# An antibody Fv against a Vibrio DUF2635 domain-containing protein

Target sequence: MSLGKKLIFLKPKKTQVPVRKPEGGFLAEGGEDVERSAYWLRRIKDGDVLQPSDEEVEAIKKARADEKAKQLEQQKKAAKAKPQTDKGE

Starting Fv: VH: QVQLQQSGAELVKPGASVKLSCKASGYTFIDHRMHWVKQRPGQGLEWIGEIFPLFDIINYNQIFEGKATLTVDKSSTTAYLQLSSLTSEDSAVYYCARMKGNIYTMDYWGQGTSVTVSS VL: DIVMTQSPSSLTVTAGEKVTMTCKSSQSLFLSQYKINFLTWYQQIPGQPPKLLIYWASTRHSGVPDRFTGSGSGTDFTLTISSVQAEDLAVYYCQNLLNDPYTFGVGTKLELK

Computed backbone of the complex, before any changes:
């Protein structure tokens, strides 16, 4: 039996309406994986959050990953202006 | 860490347009709203509007509709504020500020861009 | 629009003194569903951008010294500096973050004697 609970991807149903997380702070406005818990099931039932389709979730995660990759590439370009021990790749 | 690097000072003529940029780094740009705020010399702060890049959602303060246009370039993680039909009332410092979504608060501000409208 | 009223407009104090300034909103900033006041305090040192001090009325942002305390709820909010230091010379702004437009107060200027 896994102690790592099943994750579900949720985002706030309405833009500009924050949704509180039990551990503090607010749910990411673009959505994030959260533990499938009684708290989050209640938020779904009450209409505070929604679970995007699997296709939408993958698109969001891909957009995030693509941005991270581009930022890393820009950091490498800035650093190579005077490369010293850079072994990048 | 989080940085918001704004474009340089602008000296422009009345009636012209100007496009200010805000280059973001050190965080996931598409996940956080970018806000724009105006500050006239020696005066307080005025909220212009916000853009959420992930979903292309834009909200303006009503008094800046028709004056301000917010856009983003996701590929360069840059936000833009375009000001049109410039008058002396538009002379100000313009800030971009990131809203950290998990606290719904503007936690990082750019250094500001001074716009001077003179004939 | 939610009107944010700050008082006093300026304060002149001696280093080491306790300072209190207020911010009143024309509507409650308390969202009862989450028990959070969407009121934020900023510090703006002359020539610099605003810097986040306090969010949710009373939560200090990371790196903000303990001498800064936010309090209040609903429409009445207070920022207290328990022992003012030279580096605290600035204008302090409150902001409504409950509903757009996200309006600011006009600021309280803190000066040292």
């Amino acid at each position: 039996m896994s102690l790592g609970k099943k994750l579900i991807f949720l985002k706030p149903k309405k833009t500009q309406v924050p949704v509180r997380k039990p551990e503090g702070g607010f749910l990411a406005e673009g959505g994030e994986d959260v533990e499938r818990s009684a708290y989050w099931l209640r938020r779904i039932k009450d209409g505070d959050v929604l679970q995007p389709s699997d296709e939408e979730v993958e698109a969001i995660k891909k957009a995030r990953a693509d941005e991270k990759a581009k930022q890393l590439e820009q950091q490498k370009k800035a650093a190579k202006a005077k490369p010293q021990t850079d072994k990048g790749e | 860490q989080v940085q918001l690097q704004q474009s340089g000072a602008e000296l422009v003529k009345p009636g012209a347009s100007v496009k200010l940029s805000c280059k973001a780094s050190g965080y996931t740009f598409i996940d956080h709203r970018m806000h724009w705020v105006k500050q006239r010399p020696g005066q307080g702060l005025e909220w212009i509007g916000e853009i959420f890049p992930l979903f292309d959602i834009i909200n303006y303060n009503q008094i800046f509709e028709g004056k301000a246009t917010l856009t983003v370039d996701k590929s360069s993680t840059t936000a833009y504020l375009q000001l049109s039909s410039l008058t002396s009332e538009d002379s100000a410092v313009y800030y971009c500020a990131r809203m950290k979504g998990n606290i719904y608060t503007m936690d990082y501000w750019g250094q500001g861009t001074s716009v001077t409208v003179s004939s | 629009d939610i009107v944010m009223t700050q008082s006093p407009s300026s304060l002149t104090v001696t280093a080491g003194e306790k300072v209190t300034m207020t911010c009143k909103s024309s509507q409650s900033l308390f969202l009862s569903q989450y028990k959070i006041n969407f009121l934020t305090w900023y510090q703006q040192i002359p020539g610099q951008p605003p810097k986040l001090l306090i969010y949710w009325a009373s939560t200090r942002h990371s790196g903000v010294p303990d001498r800064f305390t936010g309090s209040g709820s609903g429409t009445d909010f207070t920022l207290t500096i328990s022992s003012v230091q030279a580096e605290d010379l600035a204008v302090y702004y409150c902001q409504n973050l409950l509903n757009d437009p996200y309006t600011f107060g006009v600021g309280t200027k803190l000066e040292l004697k």

The site had a helical part and a loop part. Heavy-chain CDR-H1 lay against the target helix bearing Arg64 and Glu67, while CDR-H2 covered target Glu29 and Gly30 in the loops. CDR-H3 and the light chain gathered around target Gln16, Pro18 and Phe26.

Numbering is sequential along each chain. All structures and binding effects here were computed rather than measured.

## The helix and neighbouring loops

Trial 1 combined heavy-chain I30Q and F52K. The isoleucine had rested on target Ala63, Arg64 and Glu67, the phenylalanine on Glu29 and Gly30. The pair left the Fv a far weaker predicted binder, with no reliable pose. Lost hydrophobic packing was a plausible cause, though neither replacement was tested alone.

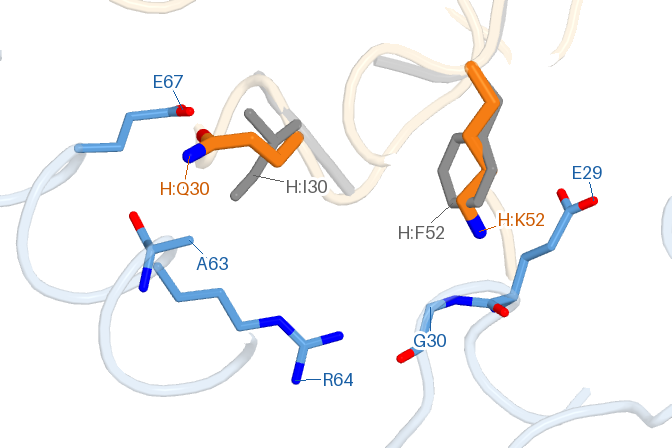
Heavy-chain I30Q and F52K overlaid on the earlier pose near target Glu29, Gly30, Arg64 and Glu67, with old side chains gray, new ones orange and target residues blue. These views use one predicted model apiece and draw its polar contacts as dashes; the discussion ignores those that don't recur across predictions.

Trial 2 made heavy-chain T28I, G101S and N102D. The threonine had grazed target Arg64 and Glu67, and the other two had brushed Phe26. In the model, binding improved, and this became the baseline. Heavy-chain Ile28 packed against target Glu67 and Lys68, while heavy-chain Asp102 formed a backbone-to-backbone hydrogen bond with target Phe26. Either contact could have helped.

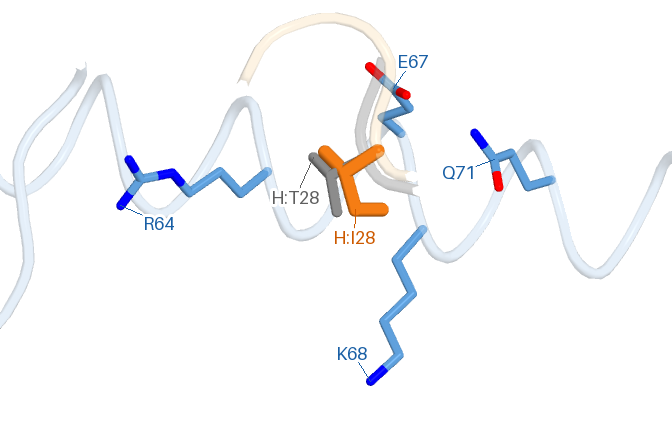
Heavy-chain T28I beside target Arg64, Glu67, Lys68 and Gln71.

Trial 3 joined heavy-chain R33D and I57L with light-chain Y34P. The arginine had formed a salt bridge with target Glu29, the isoleucine had touched Thr15, and the tyrosine Val19 and Arg20. Against the baseline, predicted binding was far poorer, and the pose was uncertain. Aspartate may have repelled target Glu29, or proline may have distorted CDR-L1.

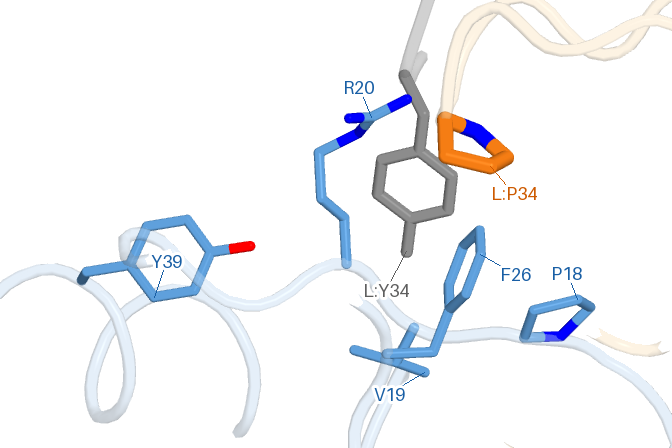
Light-chain Y34P beside target Pro18, Val19, Arg20 and Phe26.

Trial 4 paired heavy-chain I57Y, at a contact with target Thr15, with light-chain Y102H, at a hydrogen bond to target Gln16. The result was an about equally good predicted binder, so the baseline stayed. The new tyrosine still covered target Thr15, while two light-chain hydrogen bonds to Gln16 disappeared at no evident net cost.

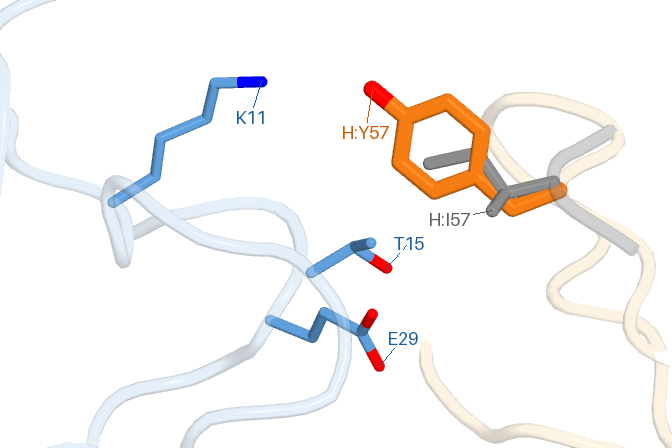
Heavy-chain I57Y beside target Lys11, Thr15 and Glu29.

Trial 5, light-chain K35N, replaced a lysine with no lasting target contact. Modelled binding appeared no better or worse, and the replacement was dropped. Asparagine also stayed clear of the target, probably explaining the indifference.

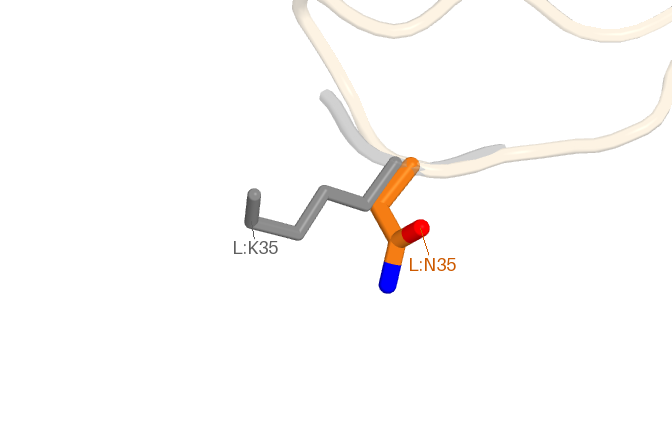
Light-chain K35N, with no target residue close enough to draw.

Trial 6, heavy-chain F55L, replaced a ring lying against target Lys11, Gly30 and Ile60. The variant was predicted to bind more poorly than the baseline. Leucine only skimmed target Lys11 and Thr15, suggesting that it was too small to span loop and helix.

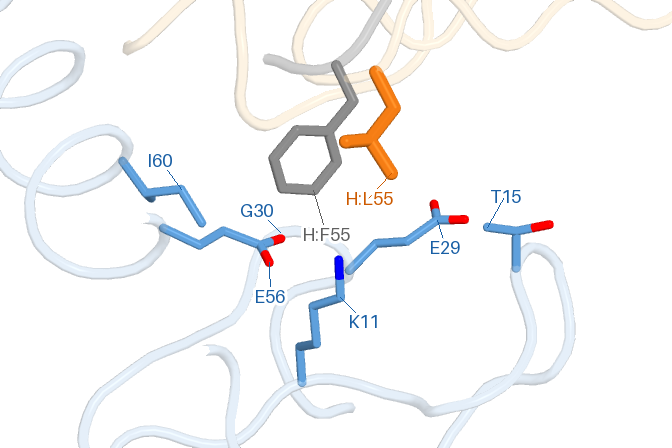
Heavy-chain F55L beside target Lys11, Thr15, Gly30 and Ile60.

## The rim of the interface

Trial 7 combined heavy-chain D56G with light-chain F38L. The aspartate had made no steady contact, whereas the phenylalanine had leaned on target Pro18 and Phe26. The pair gave a stronger predicted binder and joined the baseline. Neither new residue engaged the target, so the contacts did not explain the gain.

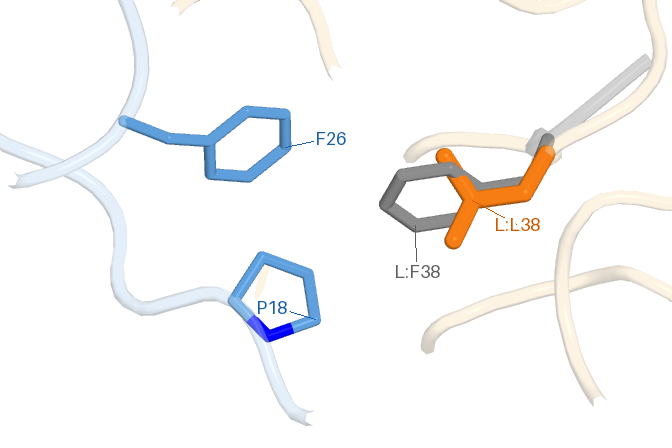
Light-chain F38L beside target Pro18 and Phe26.

Trial 8 made heavy-chain N59S and I103A, where the old residues had brushed target Gln16 and Phe26, respectively. In the model, the Fv bound worse. Both glancing contacts persisted, but heavy-chain Ile28 left target Glu67, and light-chain Tyr102 lost its bond to target Gln16. The larger side chains may have braced their neighbours.

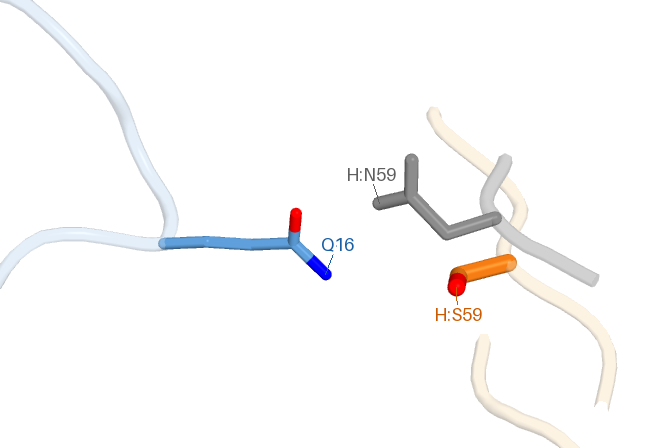
Heavy-chain N59S beside target Gln16.

Trial 9, heavy-chain H32D, changed a histidine with no regular target partner. Predicted binding was essentially unchanged, and the baseline stood. Aspartate found no partner either, and packing against target Glu67 merely passed from heavy-chain Ile28 to Ile30.

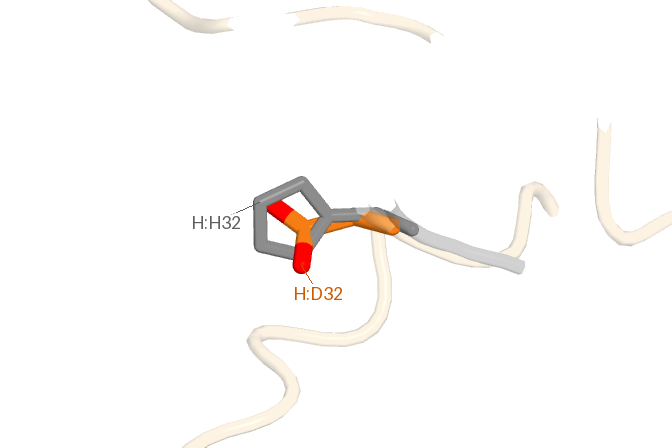
Heavy-chain H32D, with no target residue close enough to draw.

## Around target Glu29 and Gln16

Trial 10 combined heavy-chain F29Y and S101K. The phenylalanine's backbone had bonded to target Glu67, and the serine had lightly touched Phe26, Ala28 and Glu29. The pair made a much weaker predicted binder. The backbone bond survived and lysine settled on target Ala28, but light-chain Tyr102 released target Gln16. Crowding by lysine was possible, though the added tyrosine could also have contributed.

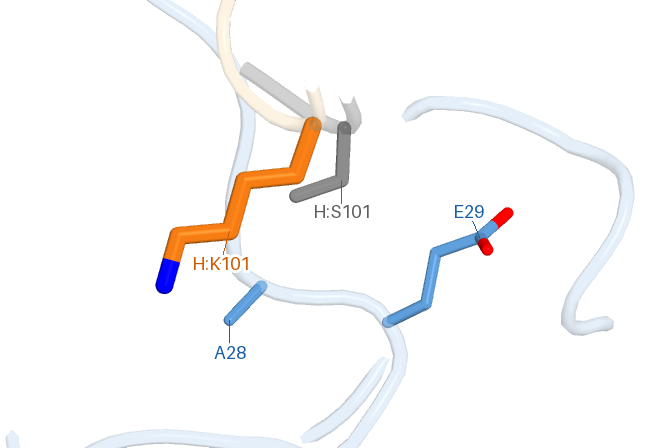
Heavy-chain S101K beside target Ala28 and Glu29.

Trial 11 made heavy-chain R33D and Y104L with light-chain D100V. The arginine had held target Thr15 and Glu29, the tyrosine Gln16, Pro18 and Phe26, and the aspartate Gln16. Modelled binding appeared far worse, with no trustworthy pose. Both trials containing R33D ended this way, consistent with charge repulsion, although neither isolated it.

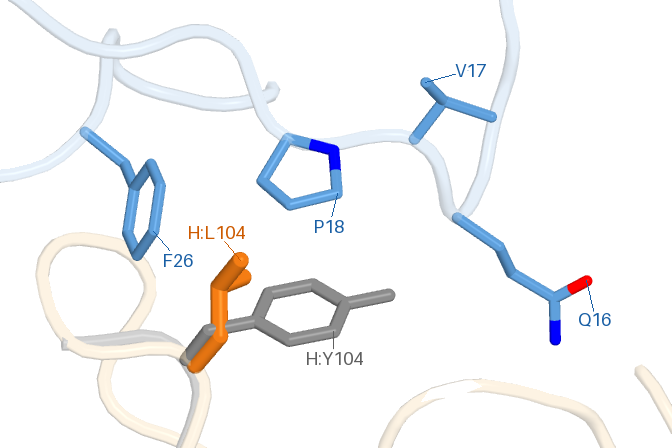
Heavy-chain Y104L overlaid on the earlier pose near target Gln16, Pro18 and Phe26.

Trial 12, heavy-chain I58T, altered a residue without sustained target contact. Against the baseline, the Fv was predicted to bind far more poorly. Threonine made no contact either, but heavy-chain Phe55 came away from target Lys11 and Gly30. The isoleucine probably supported the shape of CDR-H2.

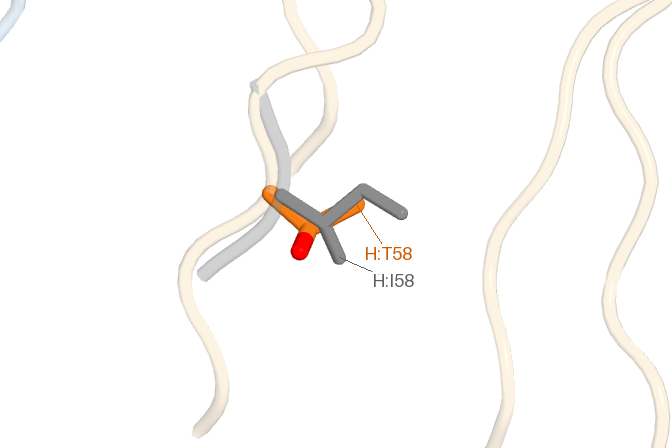
Heavy-chain I58T, with no target residue close enough to draw.

Trial 13, heavy-chain S101T, revisited the serine grazing target Phe26, Ala28 and Glu29. It left a weaker predicted binder. The unchanged contacts offered no explanation, though this and the lysine variant both suggested limited room.

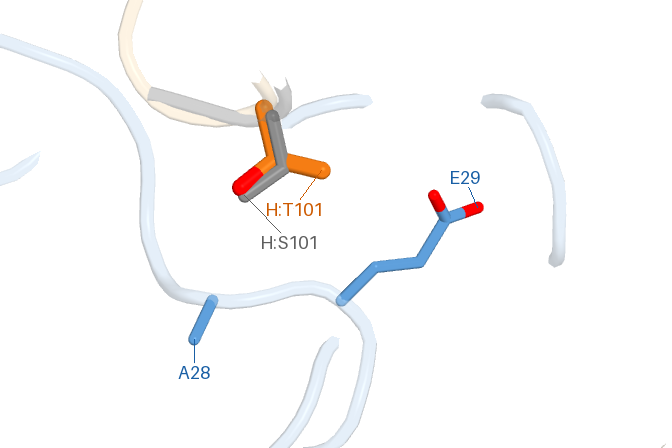
Heavy-chain S101T beside target Ala28 and Glu29.

Trial 14, light-chain D100N, replaced an aspartate hydrogen-bonded to target Gln16. In the model, binding worsened. That bond vanished, as did the one from heavy-chain Arg33 to target Thr15. A charged carboxylate was probably the better acceptor for the glutamine's amide.

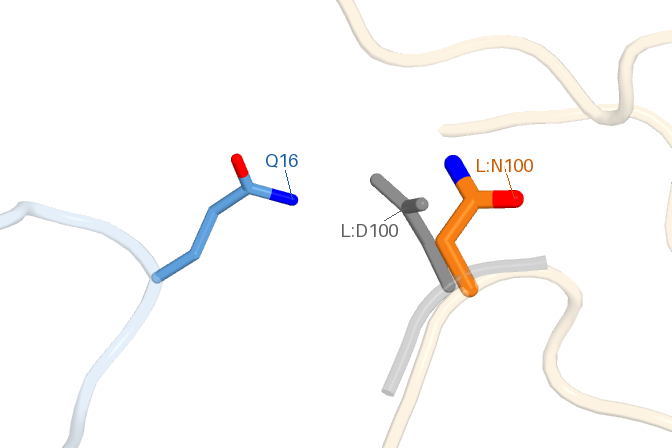
Light-chain D100N beside target Gln16.

## The Phe26 patch and the helix face

Trial 15 paired heavy-chain Y104L with light-chain I36V. Both old residues had packed against target Phe26, and the tyrosine had also covered Pro18 and bonded to the Gln16 backbone. Predicted binding fell below the baseline. Leucine kept the packing but could not supply the hydrogen bond, while valine scarcely reached target Phe26. Either loss might have mattered.

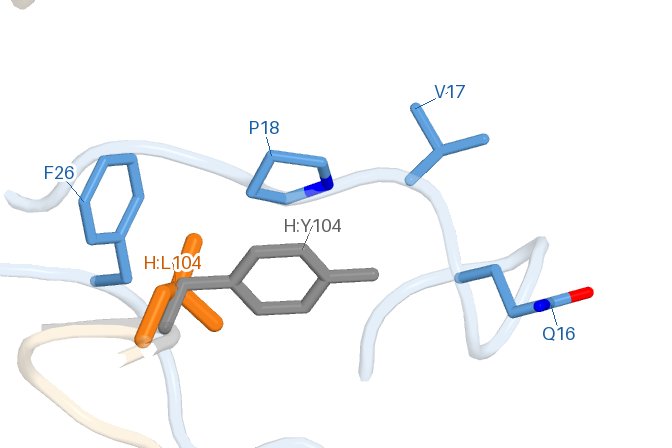
Heavy-chain Y104L beside target Gln16, Pro18 and Phe26.

Trial 16, heavy-chain D31Y, replaced the salt-bridge partner of target Arg64. This alone left a far weaker predicted binder that could not be placed with confidence. The arginine likely needed a compact acid opposite it, a role a bulky neutral ring could not fill.

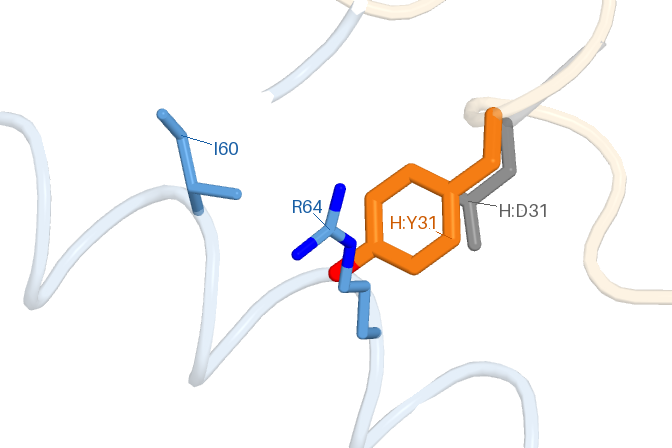
Heavy-chain D31Y overlaid on the earlier pose near target Ile60 and Arg64.

Trial 17, light-chain F30L, changed a phenylalanine with no persistent target contact. The modelled Fv appeared better at binding and became the baseline. The new leucine stayed off the target, but neighbouring light-chain Leu31 now lay against target Pro18 and Phe26. The smaller residue may have let CDR-L1 settle onto this hydrophobic patch.

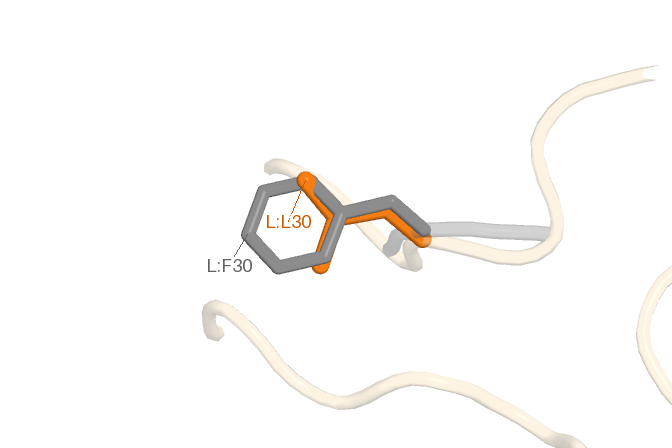
Light-chain F30L, with no target residue close enough to draw.

Trial 18 combined heavy-chain I30F with light-chain Y102R. The isoleucine had touched target Ala63 and Arg64, with a backbone bond to Glu67, and the tyrosine had bonded to Gln16. The variant was predicted to be a poorer binder than the baseline. Phenylalanine still met the helix, but heavy-chain positions 29 and 30 lost their backbone bonds to target Glu67, and the new arginine only grazed Gln16. The ring may have displaced CDR-H1, though the two effects could not be separated.

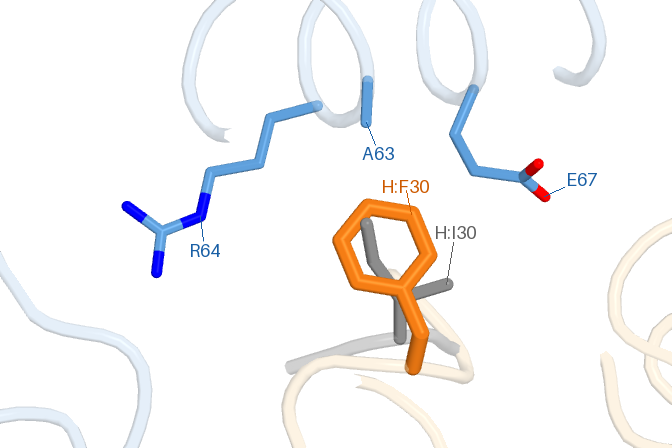
Heavy-chain I30F beside target Ala63, Arg64 and Glu67.

## The whole interface

The best design came from trial 17 and was predicted to bind far better than the start, with a confidently modelled interface. It carried heavy-chain T28I, D56G, G101S and N102D, plus light-chain F30L and F38L.

Final Fv: VH: QVQLQQSGAELVKPGASVKLSCKASGYIFIDHRMHWVKQRPGQGLEWIGEIFPLFGIINYNQIFEGKATLTVDKSSTTAYLQLSSLTSEDSAVYYCARMKSDIYTMDYWGQGTSVTVSS VL: DIVMTQSPSSLTVTAGEKVTMTCKSSQSLLLSQYKINLLTWYQQIPGQPPKLLIYWASTRHSGVPDRFTGSGSGTDFTLTISSVQAEDLAVYYCQNLLNDPYTFGVGTKLELK

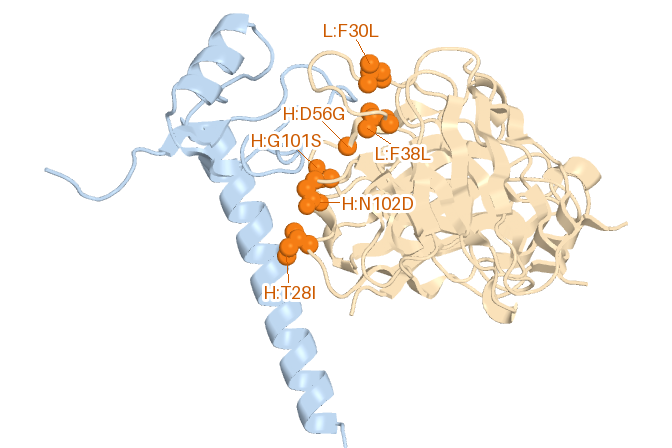
The final complex, with the target pale blue, the binder pale orange and side chains that differ from the start as orange spheres.

Along the helix, the predictions favored an acid, heavy-chain Asp31, opposite target Arg64, and a CDR-H1 backbone positioned to bond with target Glu67. Around target Glu29 and Gly30, they favored a basic heavy-chain Arg33 and aromatic heavy-chain Phe52 and Phe55, with hydrophobic Ile58 apparently supporting that CDR. Of these side chains, only Asp31, Phe55 and Ile58 were tested singly.

At target Gln16, they favored hydrogen-bonding partners, notably light-chain Asp100 and probably heavy-chain Tyr104. Target Pro18 and Phe26 took hydrophobic cover from that tyrosine and light-chain Leu31, Ile36 and Trp56. The predictions argued against removing the paired charges, exceeding serine's size at heavy-chain position 101, or assuming that a residue without target contacts could be changed freely.